# Editing a nanobody against a bacterial DsrE family protein

The starting design was a 121-residue nanobody, modelled with its CDR2, its CDR3 and part of its framework against a largely helical face of a bacterial DsrE family protein.

Target sequence: MDETKKYLYLVTHGVESPERSASPFFLATTAALMDHESTMVFTATASGLLKKGVAETIRMKTGGDGATLDFFINQAREAGVRFYVCAPSLDLVGCTVEDLIEIDGVVGGTALNEMAGEADVVISF

Starting nanobody: QVQLVESGGGLVQAGGSLRLSCAASGYTDSLKSMGWFRQAPGKEREGVAAMVLISDRTLYADSVKGRFTISRDKGKNTVYLQMDSLKPEDTATYYCAASRNLILFYGIDQWGQGTQVTVSS

A model of the two together, with the target as the first chain:
Amino acid sequence: MDETKKYLYLVTHGVESPERSASPFFLATTAALMDHESTMVFTATASGLLKKGVAETIRMKTGGDGATLDFFINQAREAGVRFYVCAPSLDLVGCTVEDLIEIDGVVGGTALNEMAGEADVVISF
Amino acid sequence: QVQLVESGGGLVQAGGSLRLSCAASGYTDSLKSMGWFRQAPGKEREGVAAMVLISDRTLYADSVKGRFTISRDKGKNTVYLQMDSLKPEDTATYYCAASRNLILFYGIDQWGQGTQVTVSS
Repeated sequence: MDETKKYLYLVTHGVESPERSASPFFLATTAALMDHESTMVFTATASGLLKKGVAETIRMKTGGDGATLDFFINQAREAGVRFYVCAPSLDLVGCTVEDLIEIDGVVGGTALNEMAGEADVVISF
Repeated sequence: QVQLVESGGGLVQAGGSLRLSCAASGYTDSLKSMGWFRQAPGKEREGVAAMVLISDRTLYADSVKGRFTISRDKGKNTVYLQMDSLKPEDTATYYCAASRNLILFYGIDQWGQGTQVTVSS
């Protein structure tokens, strides 16, 4: 009997390292397409990737003519990936939830530790 | 090696429909996804629709959601793109694509030759 697993992806690098953005979206989307629960939590500077207008400026080099990051964020969301932002990350990058694209929620340290404790797989980027 | 053959393109009036087909042949056992890209003159090739072959999960570009439907024949490596409510901006060369990745849009292993779709107003 196949069992749905919970995958948690911690994203720690933001616009300062745009070349690192492909892997977390690729793996999170792949997990969702395998019919697992797939959640991304944007920590440290990573919430900056979700500021309105930012993802459109980041070209993804994924084996040829690449789209910009916003396309892959939308594909992840369509596949069922859930997006959370860590509250200290918003403070670090100097923005509010209103400055972000649509997300599934904001979490603090207690909620993040609970999510990690319930996850079957936790991968940090 | 895999070969992809598209068919079904043509000229259609705005609001009309077309159905594209793409048949994969050769060493297809390793393919994980198939789908469609398009390229209008002077623009970059963009992803349109994709299907995960083992589960039939689908992904669509936002610009075609609700109007285009990707489907396939069970037991065959043939995918279809049903294109309804066509608009002049859908005019492009449509390419079938196949990949060993579950997510077609992250990397393509094989392209078809393309079929032209022209939507007149």

Residues are numbered sequentially along each chain, without an antibody numbering scheme. All structures were computed, and every verdict on binding came from a calculated assessment of the interface, not from a measurement.

CDR3 covered a hydrophobic patch. Its L102 lay against the target's M34, I103 against F26, T29 and L33, and F105 against F71 and Q75. Its Y106 met the target's F26, T62 and F72 and hydrogen-bonded to the backbone of F26.

In CDR2, V52 touched the target's L33, and L59 rested on E78 and A79. The binder's R57 lay along L33, formed a salt bridge with D35 and hydrogen-bonded to the backbones of A32 and A79. From the framework, E44 paired with the target's R59 and K65 with its E78, while the backbone of Y60 hydrogen-bonded to Q75 and E78.

Each variant was compared with the parent sequence, meaning the best design up to that point. Edits always refer to the binder.

## L59->I, L102->Y and I103->V

With L59->I, L102->Y and I103->V together, the variant came out far behind in the prediction. It could not be placed reliably on the target, so there were no new contacts to examine. All three original side chains had touched the target: L59 at E78 and A79, L102 at M34, and I103 at F26, T29 and L33. Even edits that look conservative change a side chain's branching or reach, but no single one could be blamed. The starting design remained the parent sequence.

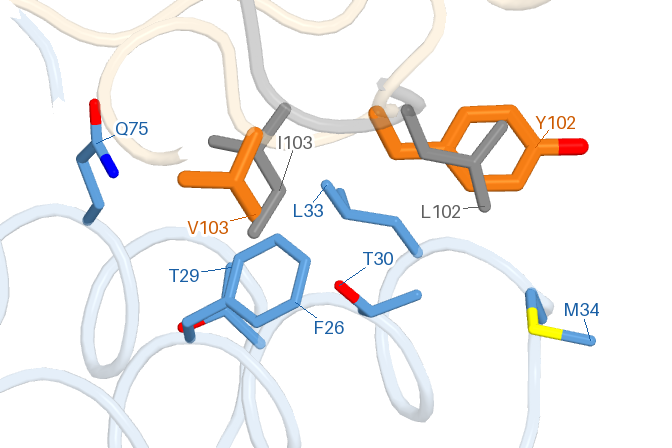
I103->V and L102->Y near the target's F26, T29, L33 and M34, with old side chains in gray, new ones in orange and target residues in blue. Only one of the repeated predictions is pictured each time, with dashes for its possible hydrogen bonds; the text follows the consensus of the predictions, so the two can differ.

## S55->N

The CDR2 edit S55->N was expected to enhance affinity. Serine had made no consistent contact, whereas asparagine hydrogen-bonded to the backbone of the target's L33. Its amide reaches farther than a serine hydroxyl, which probably brought that backbone within range. This edit was carried forward.

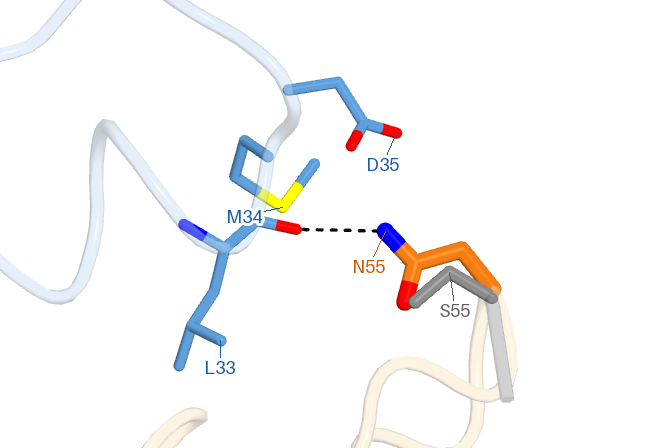
S55->N beside the target's L33, M34 and D35.

## R57->F and N101->S

Predicted binding was sharply reduced by R57->F with N101->S, and the model found no dependable arrangement of the complex. In CDR3, N101 had only grazed the target's F26. R57 had much more to lose, because phenylalanine can supply neither its salt bridge to D35 nor its hydrogen bonds to A32 and A79. That made R57->F the likelier cause, although the edits were not separated. Neither was kept.

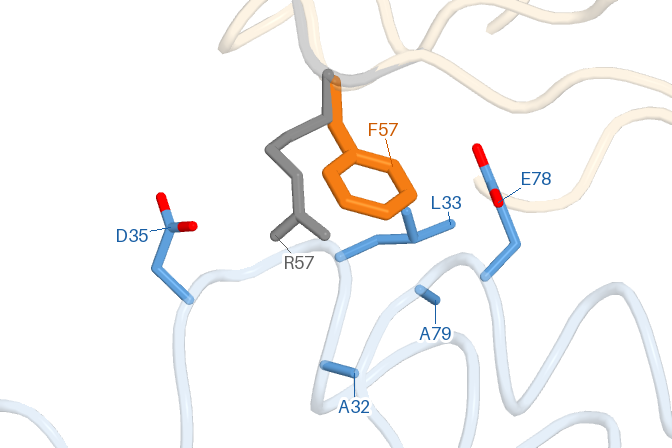
R57->F, with the variant laid onto the earlier design's pose, near the target's A32, L33, D35 and A79.

## R57->K and I108->V

The variant carrying R57->K and I108->V came out ahead in the prediction. Lysine retained the contact with the target's L33 and the salt bridge with D35, but gave up arginine's hydrogen bonds to A32 and A79. Those bonds therefore seemed dispensable while a positive charge on a long stem remained. Position 108 in CDR3 stayed clear of the target with either residue. The contacts did not explain the gain, and both edits entered the parent sequence.

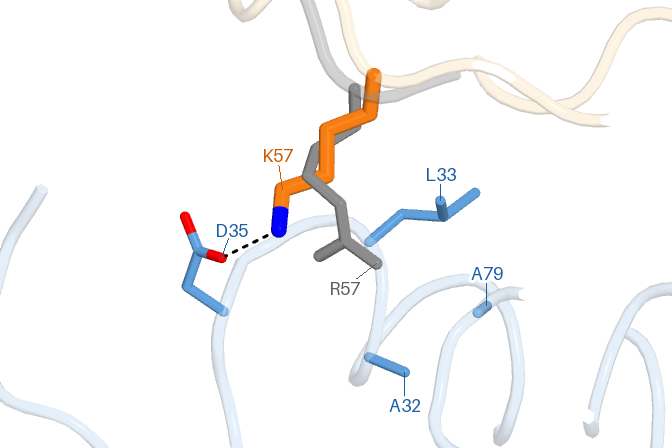
R57->K among the target's A32, L33, D35 and A79.

## I54->R, L102->Y and I103->S

Together, I54->R, L102->Y and I103->S were predicted to strengthen binding. In CDR2, position 54 lost its contact with the target's M34, but the larger Y102 now spanned both L33 and M34. S103 still touched F26 and traded isoleucine's contacts with T29 and L33 for a hydrogen bond to T30. Elsewhere, the binder's N55 gained a hydrogen bond to D35, and its L59 picked up contact with A79, as in the starting design.

One reading was that tyrosine took over the covering of L33 while serine supplied a hydroxyl partner for T30, though the credit belonged to the whole set. L102->Y had also been in the first variant, so an edit could not be judged from one combination alone. All three were carried forward.

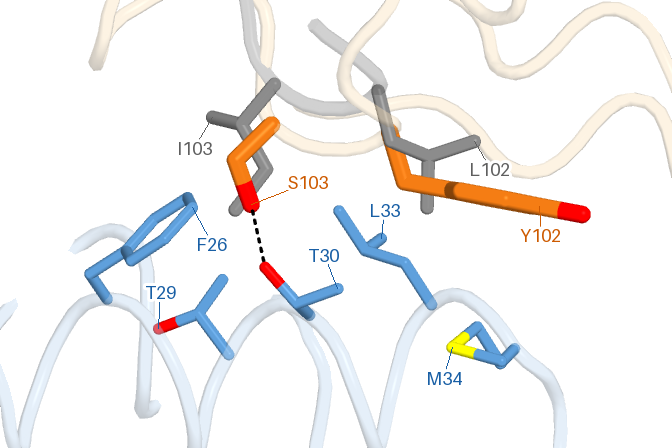
I103->S and L102->Y against the target's F26, T29, T30, L33 and M34.

## L59->M and S103->K

Combining L59->M with S103->K was expected to hurt badly. No reliable pose emerged. In the parent sequence, the binder's L59 fitted among the target's L33, Q75, E78 and A79, and S103 sat close against F26 and T30. Methionine is more flexible than leucine, and lysine would bring length and charge to a spot occupied by a small hydroxyl. Either might have upset the fit, and both were dropped.

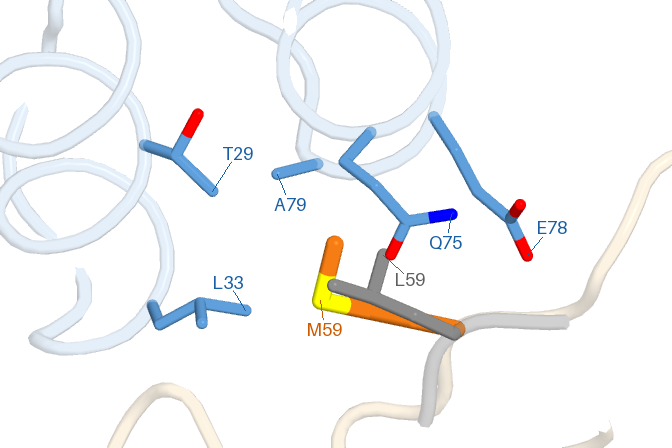
L59->M near the target's L33, Q75, E78 and A79.

## F105->L and G107->R

The CDR3 pair F105->L and G107->R was predicted to weaken binding greatly. Leucine still reached the target's F71 and Q75, as phenylalanine had. Glycine had just brushed the target's G63, and arginine found no lasting partner. The clearer losses lay in the framework, where E44 no longer paired with the target's R59 and Y60 lost its backbone hydrogen bonds to Q75 and E78.

A smaller side chain at 105, or the loss of glycine's backbone freedom at 107, may have shifted how the whole nanobody sat. The parent sequence was retained.

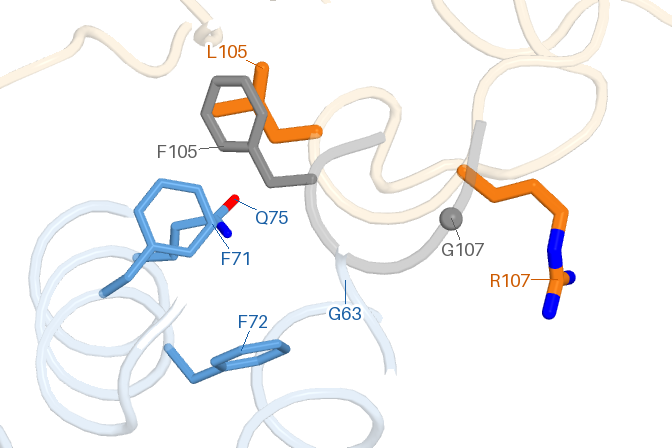
F105->L and G107->R near the target's G63, F71, F72 and Q75.

## D29->E and N101->D

Predicted binding was essentially unchanged by D29->E with N101->D. The binder's position 29, in CDR1, stayed out of contact. Aspartate at 101 lay more firmly against the target's F26 than asparagine had, but a carboxylate is a poor match for an aromatic face, which may be why no benefit appeared. Neither edit was adopted.

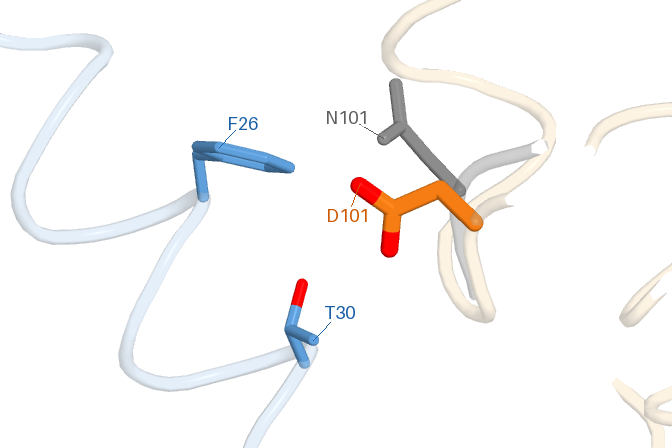
N101->D beside the target's F26 and T30.

## D56->G and N101->D

Pairing D56->G with N101->D left the variant about level with the parent sequence in the prediction. Position 56 in CDR2 did not engage the target before or after, and D101 again rested against the target's F26. Closer contact there had once more brought no evident gain, so the parent sequence stood.

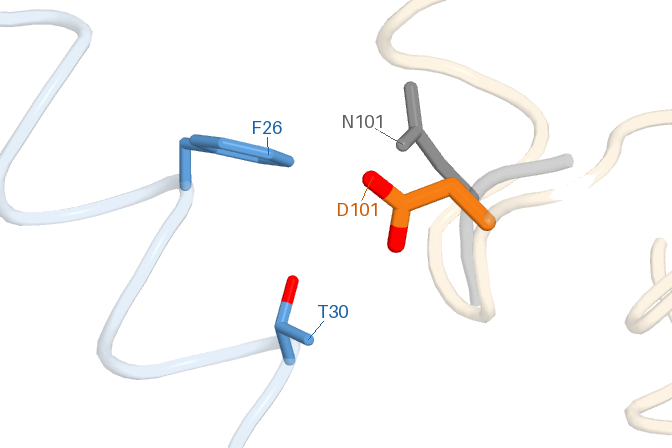
N101->D with the target's F26 and T30.

## D29->E

On its own, D29->E made no appreciable difference to expected affinity. Neither acid held a contact with the target, so the edit presumably just lengthened a side chain outside the interface. It was not kept.

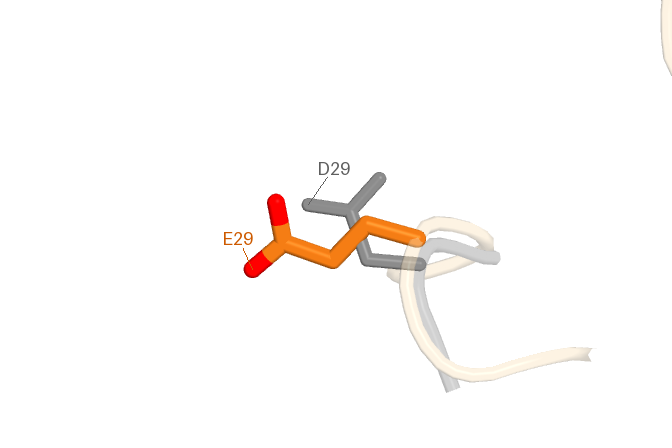
D29->E, with no target residue close enough to be drawn.

## Y106->R

The single edit Y106->R reduced predicted binding. In the parent sequence, this CDR3 tyrosine nestled among the target's F25, F26 and F72. It also hydrogen-bonded to the backbone of F26 and made a backbone-to-backbone hydrogen bond with G63. Arginine kept only the contact with F26, and the binder's S103 lost its hydrogen bond to T30.

A cluster of phenylalanines suits a flat aromatic ring, and a flexible, charged side chain apparently could not fill that space or steady the neighbouring loop. Tyrosine stayed.

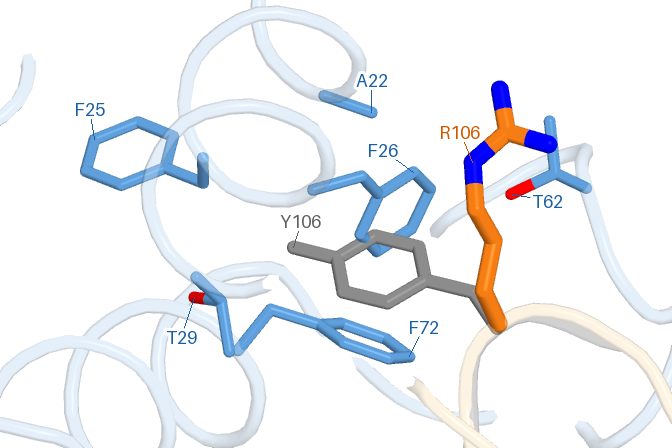
Y106->R among the target's F25, F26, T62 and F72.

## K57->W, L59->N and Y106->V

The variant with K57->W, L59->N and Y106->V fell far behind in the prediction, and its position on the target was left uncertain. Tryptophan removed the charge that had paired with the target's D35. Asparagine put a polar group where leucine had met L33 and A79, and valine was probably too short to span F25, F26 and F72. With all these sites disturbed at once, the loss could not be apportioned, and none of the edits was kept.

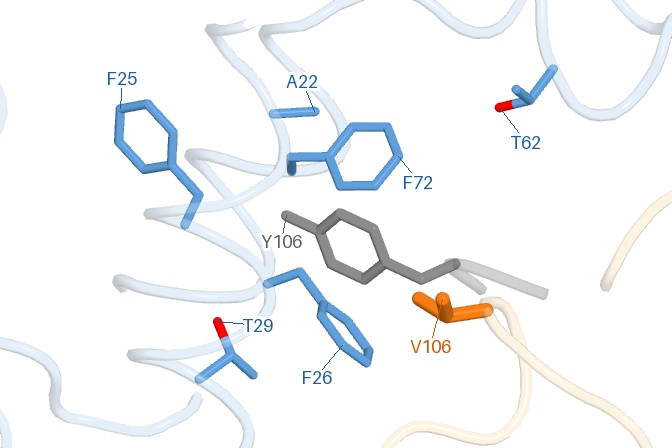
Y106->V near the target's F25, F26 and F72.

## L59->I, S103->E and V108->A

A large drop in affinity was expected from L59->I, S103->E and V108->A. Isoleucine kept the contacts with the target's L33, E78 and A79 but not Q75. Glutamate touched F26 without the hydrogen bond to T30, and position 108 remained out of contact.

The binder's R54 gained a hydrogen bond to the backbone of M34, and its Y106 reached F71. However, E44 lost its salt bridge to the target's R59, K57 came off L33, and Y60 lost its bond to Q75. These scattered changes suggested a shifted pose, with the framework again losing its hold. The variant was set aside.

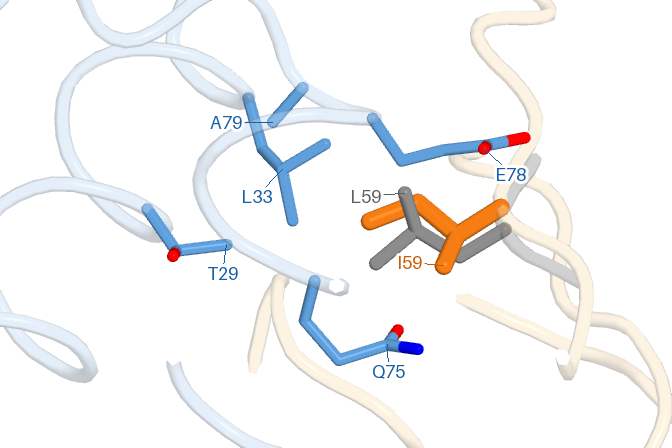
L59->I near the target's L33, Q75, E78 and A79.

## D56->G

With D56->G alone, predicted binding held roughly steady. Neither residue made lasting contact with the target. The binder's Y106 gained a hydrogen bond to the backbone of the target's F25, but with no evident benefit, and the parent sequence did not change.

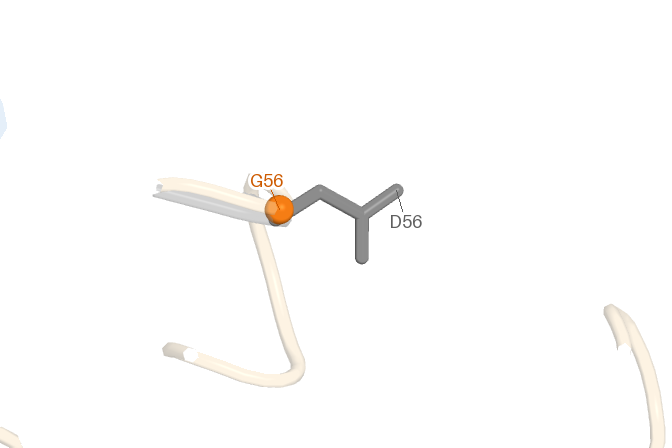
D56->G, with no target residue near enough to be shown.

## K57->D

K57->D was predicted to weaken binding severely, and the model could no longer settle on a pose. Lysine had lain along the target's L33 and paired with D35. Aspartate is much shorter and would present a negative charge to that acid. This isolated edit fitted the earlier pattern, in which arginine and lysine were accommodated while variants with phenylalanine or tryptophan fared poorly. A long, positive side chain seemed to be what mattered, and lysine was retained.

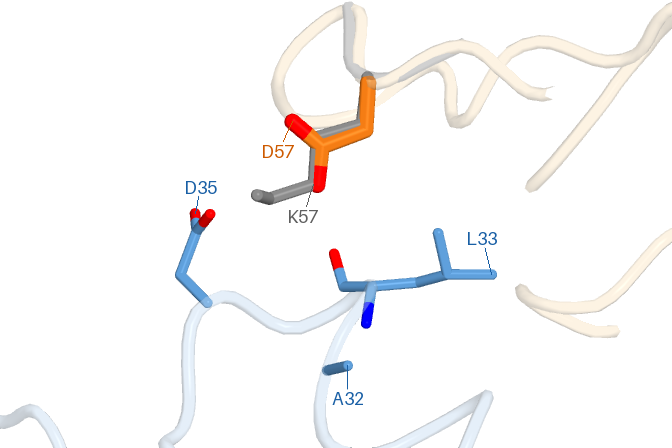
K57->D, with the variant laid onto the earlier design's pose, beside the target's A32, L33 and D35.

## What this target wants from a binder

The best design overall carried I54->R, S55->N, R57->K, L102->Y, I103->S and I108->V. It came out far ahead of the starting design in the prediction, although its modelled interface was only moderately confident.

Final nanobody: QVQLVESGGGLVQAGGSLRLSCAASGYTDSLKSMGWFRQAPGKEREGVAAMVLRNDKTLYADSVKGRFTISRDKGKNTVYLQMDSLKPEDTATYYCAASRNYSLFYGVDQWGQGTQVTVSS

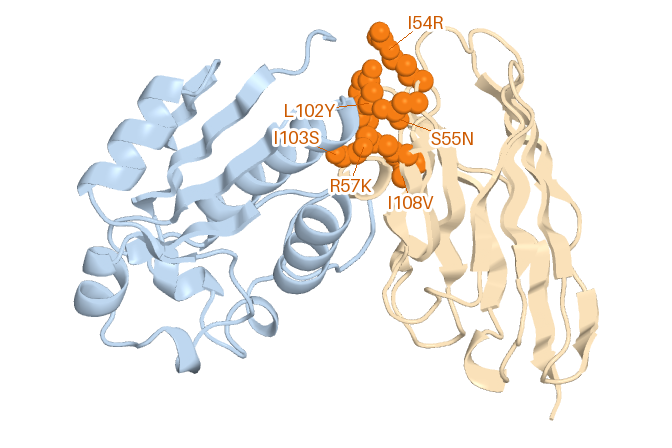
The whole final complex, with the target in pale blue, the binder in pale orange and the side chains that differ from the start as orange spheres.

In CDR2, the predictions favored a long, positive side chain at 57 for the target's D35, and asparagine at 55 to hydrogen-bond with D35 and the backbone of L33. V52 and L59 added hydrophobic contact with L33. Every variant that replaced the binder's L59 fell far behind, though always with other edits present.

In CDR3, they favored tyrosine at 106 among the target's F25, F26 and F72. The best design also had F105 against F71 and Q75, Y102 over L33 and M34, and a small hydroxyl at 103 for T30, although none of these was tested alone.

The framework held the edges of the modelled interface. Its E44, R45 and K65 paired with the target's R59, D65 and E78 respectively, and the backbone of Y60 bonded to Q75 and E78.

The predictions argued most directly against an acid at 57 and arginine at 106. Less directly, they disfavored aromatics at 57, long charged residues at 103, and combinations that loosened the framework contacts. The edits tried at binder positions 29 and 56, and aspartate at 101, left predicted binding about where it had been.